The target is a DUF892 family protein from an Actinomycetes bacterium.

Target sequence: MAVPGKTIESPRELFFNKLGAALTMEETILELLEKLQEEAHDPALRRNLKQHHRETQGHVENLNQVFTALGRKPEEQPCPAIEGLKKEGDQLLGRVGESLVDSAILDGVIETEHYEIAVYDALIIKAERMGDDDVIALLNENIEEEEATLKKAIAAAEQFAKTTVRQTA

Starting nanobody, numbered sequentially rather than by an antibody scheme: EVQLVESGGGLVQAGGSLRLFCAASGFTVGDHTMAWLRQAPGKRREWVALIYLGRPNFYADSVKDRFTISRDNAKNTVSLQMNSLKPEDTAIYFCARLRIRGGRLWGQGTQVTVSS

This is the structural model for those sequences.
């Protein structure tokens, strides 16, 4: 078994490793959102992607502050999962016809938001044992915005599914 | 303008119960994680309970199974039911909206005093 990097031996080191992976995750999502804003056709979807890009900038800021609150310099770690999600989304967008672009974008948004929420859930579980109220507040702000985005994405996907079926029938 | 106003504090005998209320104005409590914290004389402020949007509620070990946090979206309030009170629960209790950007919002606090 190949084990890149050093062995993680403590709960504190595990937390910082996962925190660094979340930082990489959010920075990758910023790039993705910039591309998706240009690809989306529906004006409301474009507006929501632009809003979420601003929120995601805030998420990066909050993650940096979690490091600082705990006496560490921010340190990125690899996040292969987000790279896979991005690659899959890029490949799908290259294969769909124009009338399916927005639906494909929404599928990727829903998938990505679920991954982000899982990441933040795990971080918050650990933060609850640390007793630092700023750390919990910073992570909670991020997960709340991801949950709100997921809700909007699901609602939009439901609408597109109904409208597309009617038009093609 | 957003505000949080706590009420329901007072003097109670050990073993008794109290219910604290937190009334919010200027925002909807159902859209935010809300919390109760407390500060005893000479001690640091500590988490008591959090009510999240999509996660199980969190309770400090010292109050678990005795305290229950809940919200009433119709009244735009958060409450803390405190049962089996102990003298160690004596503190000023604060309601908070848990956010960093735009500032964390606090109430003025309500005093709870548990006598032996």
């Amino acid at each position: 078994m190949a084990v890149p990097g050093k062995t993680i031996e403590s709960p504190r080191e595990l937390f910082f490793n996962k925190l660094g992976a979340a930082l990489t995750m959010e920075e990758t999502i910023l790039e993705l959102l910039e591309k998706l804003q240009e690809e989306a056709h529906d004006p409301a979807l474009r507006r929501n992607l632009k809003q979420h890009h601003r929120e995601t900038q805030g998420h990066v800021e909050n993650l940096n502050q979690v490091f600082t609150a705990l006496g560490r310099k921010p340190e990125e770690q690899p996040c292969p999962a987000i790279e896979g999600l991005k690659k899959e989304g890029d490949q799908l967008l290259g294969r769909v016809g124009e009338s399916l672009v927005d639906s494909a974008i929404l599928d990727g948004v829903i998938e990505t938001e679920h991954y982000e929420i899982a990441v933040y859930d795990a971080l918050i579980i650990k933060a609850e044992r640390m007793g630092d109220d700023d750390v919990i507040a910073l992570l909670n702000e991020n997960i709340e915005e991801e949950e709100a985005t997921l809700k909007k994405a699901i609602a939009a996907a439901e609408q597109f599914a109904k409208t597309t079926v009617r038009q093609t029938a | 303008e957003v505000q949080l106003v706590e009420s329901g504090g007072g003097l109670v005998q050990a073993g008794g119960s109290l219910r604290l209320f937190c009334a919010a104005s200027g925002f909807t409590v159902g859209d935010h994680t809300m919390a109760w914290l407390r500060q005893a004389p000479g001690k640091r402020r500590e988490w008591v309970a959090l009510i999240y949007l999509g996660r199980p509620n969190f309770y400090a070990d010292s109050v678990k199974d005795r305290f229950t946090i809940s919200r009433d979206n119709a009244k735009n309030t958060v409450s803390l039911q405190m049962n089996s009170l102990k003298p160690e629960d004596t503190a000023i209790y604060f309601c908070a909206r848990l956010r960093i950007r735009g500032g964390r919002l606090w109430g003025q606090g309500t005093q709870v005093t548990v006598s032996s």

Every structure and binding outcome here is predicted, and none is measured.

The first trial, R101F in the binder's CDR3, ranks far worse than the starting design. The arginine forms salt bridges with target E141 and E145 and a hydrogen bond to the backbone of target G58. A phenyl ring can do neither, which may explain the drop, although the variant cannot be placed reliably. The starting design remains the template, the best design so far and the one being edited.

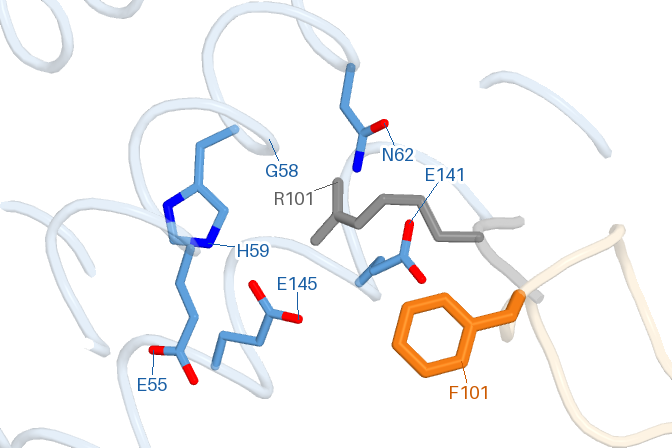
R101F laid onto the template's pose near target G58, E141 and E145, with the old side chain gray, the new one orange and target residues blue. Here and below, any dashes link polar atoms that lie close in one sampled model; the text goes by what most predictions agree on, which may be fewer bonds.

L53F, in CDR2, is predicted to bind worse. The leucine rests against target E144. A rigid ring may fit there less easily, but the variant's pose is too uncertain to tell.

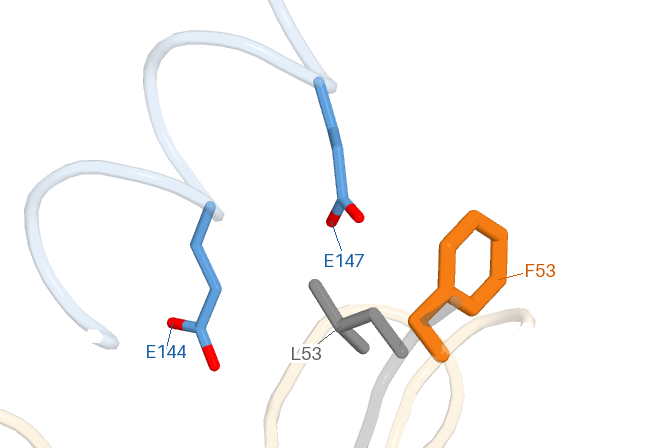
L53F beside target E144 and E147.

With F58R, also in CDR2, the nanobody is expected to be a much stronger binder. Phenylalanine lies against target E128, and arginine keeps that packing while adding a salt bridge to the carboxylate. The binder's framework gains too: R45 pairs with target D133 and D134, and L37 replaces W47 against D133. Better charge matching on this acidic surface is the likely reason. This design becomes the template.

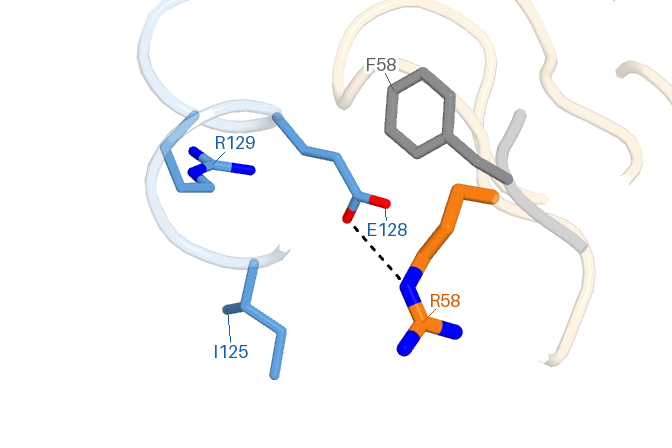
F58R with target I125, E128 and R129.

L53V/L98N is predicted to destabilize the complex greatly. The shorter valine hardly reaches target E144. In CDR3, asparagine still sits on target A137, but it brings a polar amide to a methyl group that probably prefers leucine. Either substitution could be responsible.

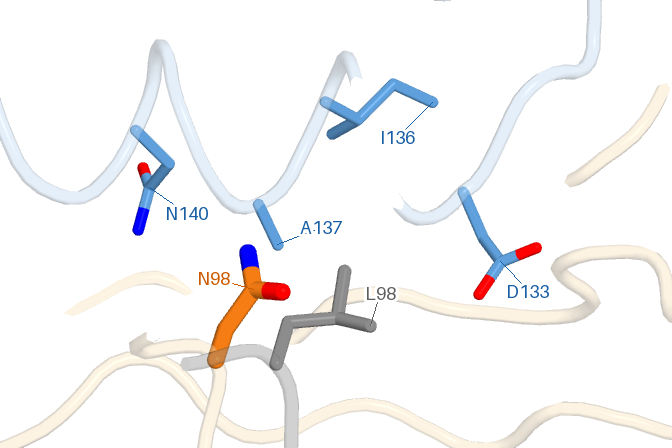
L98N among target D133, I136, A137 and N140.

The next trial, L50A/R101V, is far inferior by the score. In the template, CDR2's L50 only grazes target E128 and I136, while binder R101 meets target E141 through packing and a backbone hydrogen bond. Shortening both side chains may leave them out of reach, but no dependable pose emerges to show it.

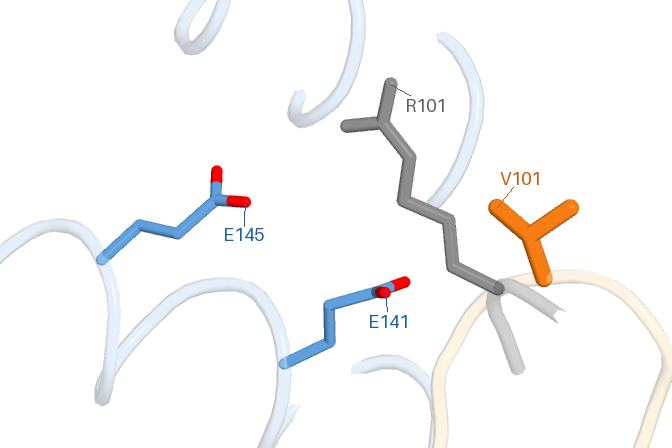
R101V overlaid on the template's pose beside target E141 and E145.

Y52L/R99Q ranks much worse. The CDR2 tyrosine hydrogen-bonds to target E128 and lies against E128 and N140, whereas leucine merely brushes N140. In CDR3, glutamine settles on target E141, where the arginine only skimmed target A137. That gain apparently cannot offset the losses, which include binder R45's salt bridge to target D134 and binder W47's contact with target G131.

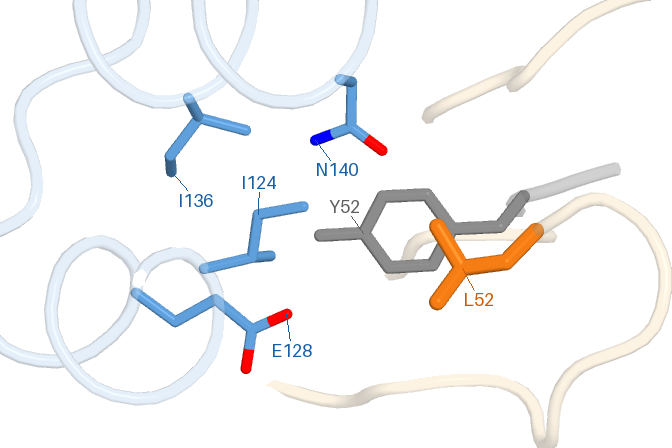
Y52L with target I124, E128, I136 and N140.

Y52W/I100V is expected to be a far weaker binder. Tryptophan contacts target I124 and N140 but gives up the hydrogen bond to E128. The CDR3 valine preserves isoleucine's packing on target A137 and L138 and adds a backbone hydrogen bond to E141. Suspicion therefore falls on the loss of the tyrosine, though the trial does not isolate it.

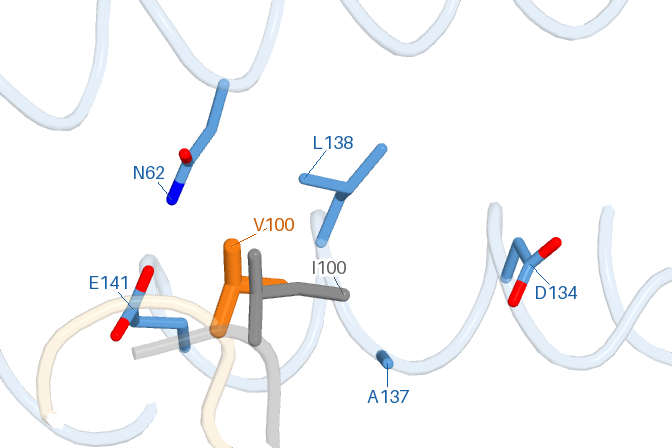
I100V near target A137, L138 and E141.

L50I/R101K is predicted to bind better. Isoleucine sits against target I136, a hydrophobic partner that leucine scarcely reached. Lysine retains the packing and backbone hydrogen bond to target E141 and adds a salt bridge to target E145, which the template's arginine lacks. Either substitution could help, and both are carried into the new template.

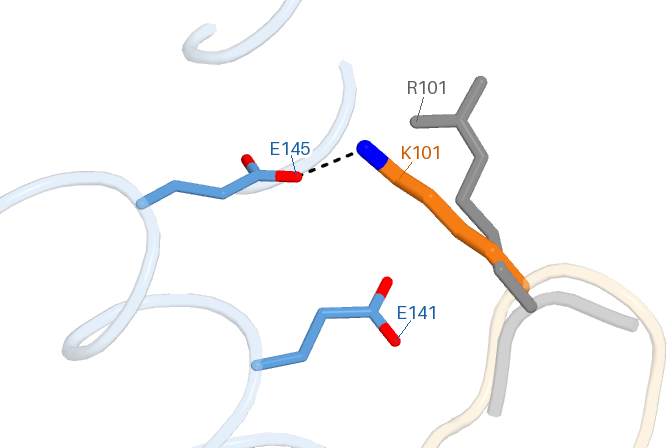
R101K beside target E141 and E145.

L53E/I100S ranks far below that template. Glutamate replaces leucine's packing on target E144 with a nearby like charge, which should repel it. Serine hydrogen-bonds to target E141 and still touches L138, but loses A137. Binder K101 also loses its salt bridge to target E145, so several costs may add up.

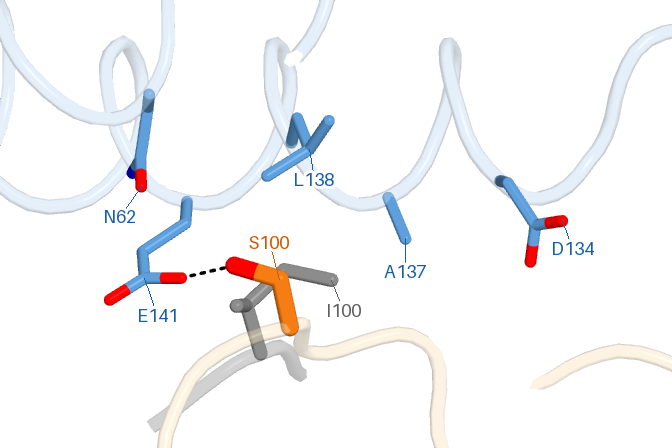
I100S with target A137, L138 and E141.

A large destabilization of the complex is predicted for Y52F/R58P. Without the hydroxyl, binder position 52 cannot hydrogen-bond to target E128, and its ring makes only glancing contacts. Proline still touches E128 but has no charge to pair with it, and binder R45 lets go of target D134. Packing alone seems a poor answer to E128.

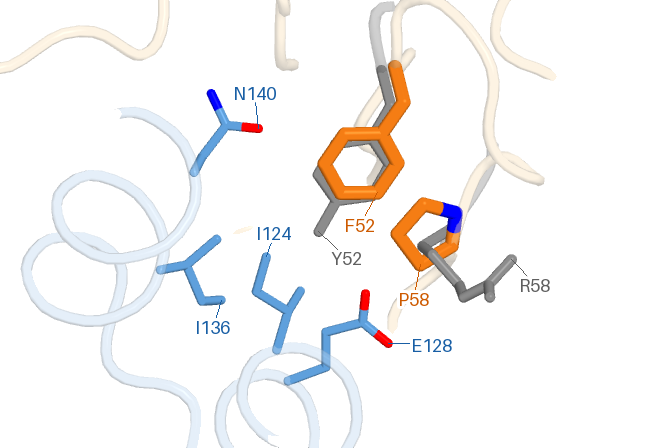
Y52F/R58P near target I124, E128, I136 and N140.

T33H/R58H is predicted to bind much worse. The small CDR1 threonine hydrogen-bonds to target N140 and E144, and the arginine pairs with target E128. Histidine is bulkier than the former and, being mostly neutral, a doubtful stand-in for the latter. The variant has no trustworthy pose against which to check either idea.

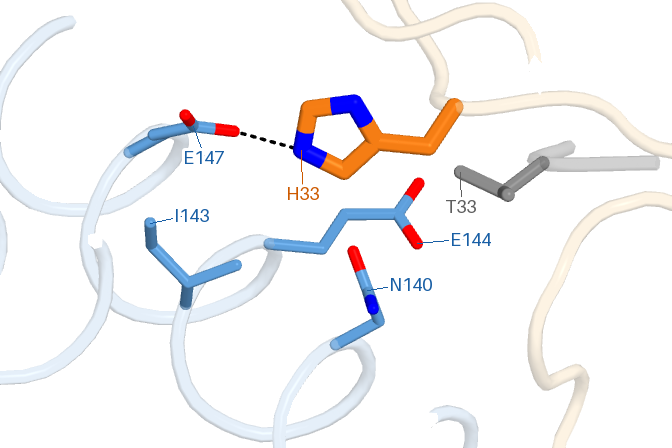
T33H among target N140, I143, E144 and E147.

R55K/I100T is inferior by the score. In CDR2, lysine keeps the salt bridge to target E147 and adds one to D121, but drops arginine's hydrogen bond to target N140 and its packing on I143. Threonine holds isoleucine's contacts and adds a hydrogen bond to target E141, while binder L53 slips off target E144. With gains and losses mixed, the contacts give no clear explanation.

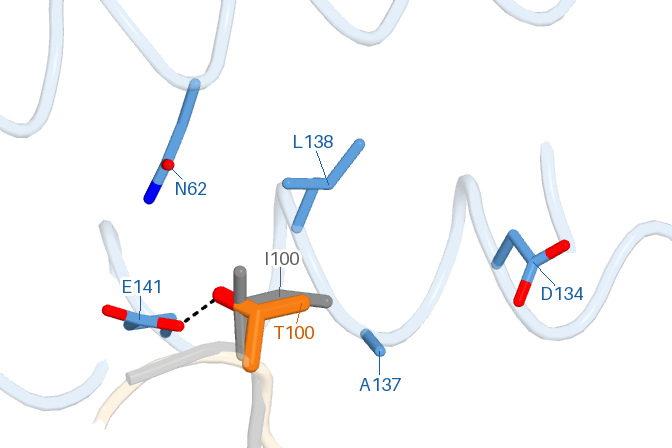
I100T beside target A137, L138 and E141.

G54F/I100P is predicted to stabilize the complex. The CDR2 glycine has no consistent contact, whereas phenylalanine lies across target E144 and E147. Proline, which lacks a backbone NH, trades the hydrogen bond to target E141 for packing and still covers A137 and L138. Binder R55 shifts from target N140, I143 and E147 to I124 and E128, and binder Y52 reaches target I136. Added contact area or a stiffer CDR3 could account for the gain. Both substitutions join the template.

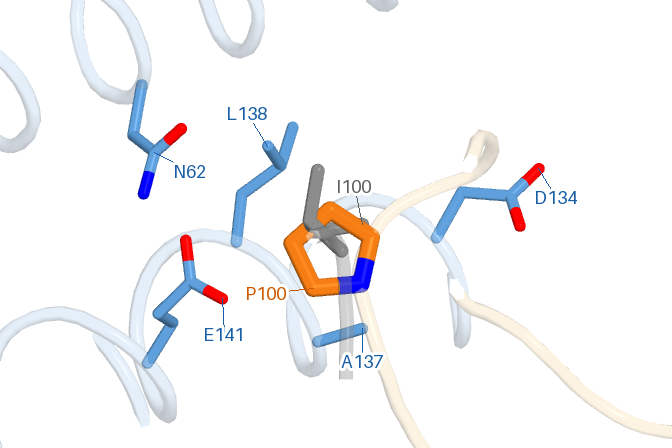
I100P near target A137, L138 and E141.

F54G/R58F restores two starting residues and ranks far worse. Glycine abandons target E144 and E147, while phenylalanine touches target E128 without a salt bridge. Binder L37 and R45 also lose their hold on target D133 and D134. Those contacts arrived with F58R, suggesting that the arginine helps seat the framework.

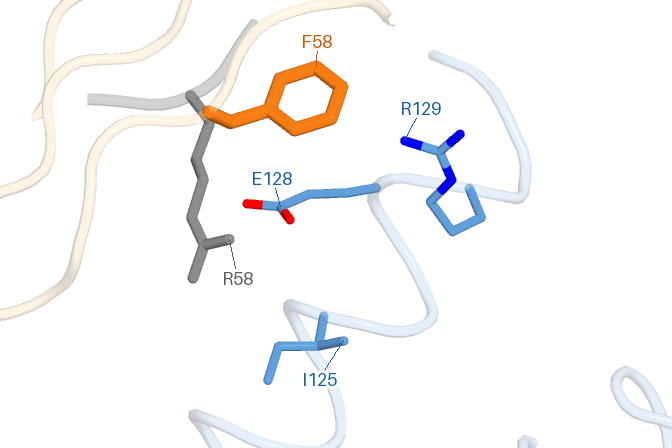
R58F with target I125, E128 and R129.

Y52F/L98I is expected to be a much weaker binder. It removes the hydroxyl that bonds to target E128 and reshapes the side chain resting on target A137. Its pose is unresolved, so the new contacts are unknown, but the result agrees with the other trials that replace binder Y52.

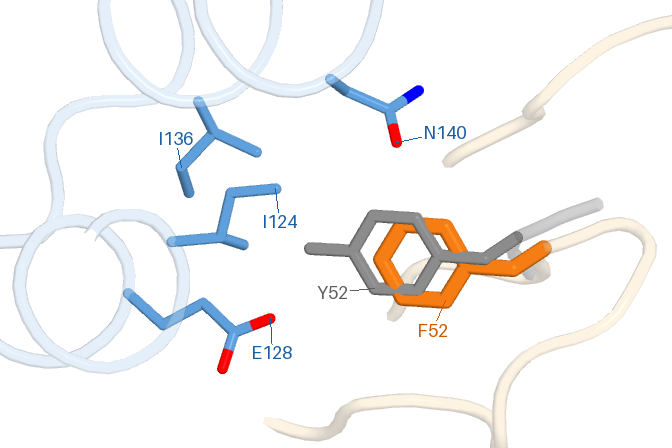
Y52F laid onto the template's pose near target I124, E128, I136 and N140.

The best design overall carries L50I/G54F/F58R/I100P/R101K. It ranks far better than the start, and its interface is predicted with confidence.

Final sequence: EVQLVESGGGLVQAGGSLRLFCAASGFTVGDHTMAWLRQAPGKRREWVAIIYLFRPNRYADSVKDRFTISRDNAKNTVSLQMNSLKPEDTAIYFCARLRPKGGRLWGQGTQVTVSS

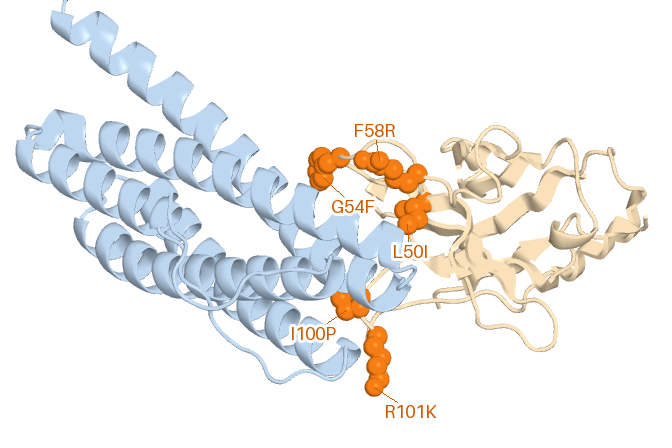
The final complex, with the target pale blue, the binder pale orange and side chains that differ from the start as orange spheres.

The predictions favor a binder that meets this target's acidic helices with positive charge. The clearest case is arginine at binder position 58, facing target E128, the only gain traced to a single substitution. In the final model, binder R55 also pairs with target D121 and E128, R45 and R104 with target D133 and D134, and R99 with target E141. Binder position 101 does best with lysine or arginine, although the final model shows no steady contact there.

Around those charges, the favored binder keeps hydroxyl groups at T33, for target N140 and E144, and at Y52, for target E128. It supplies nonpolar packing through I50 on target I136, L53 and F54 around target E144, and L98 and P100 around target A137. Most of these preferences come from paired substitutions, so they are less certain individually. The predictions argue against replacing binder Y52, removing the positive charge at 58 or 101, putting polar side chains at 98 or 100, or exchanging L53 for something smaller, aromatic or acidic.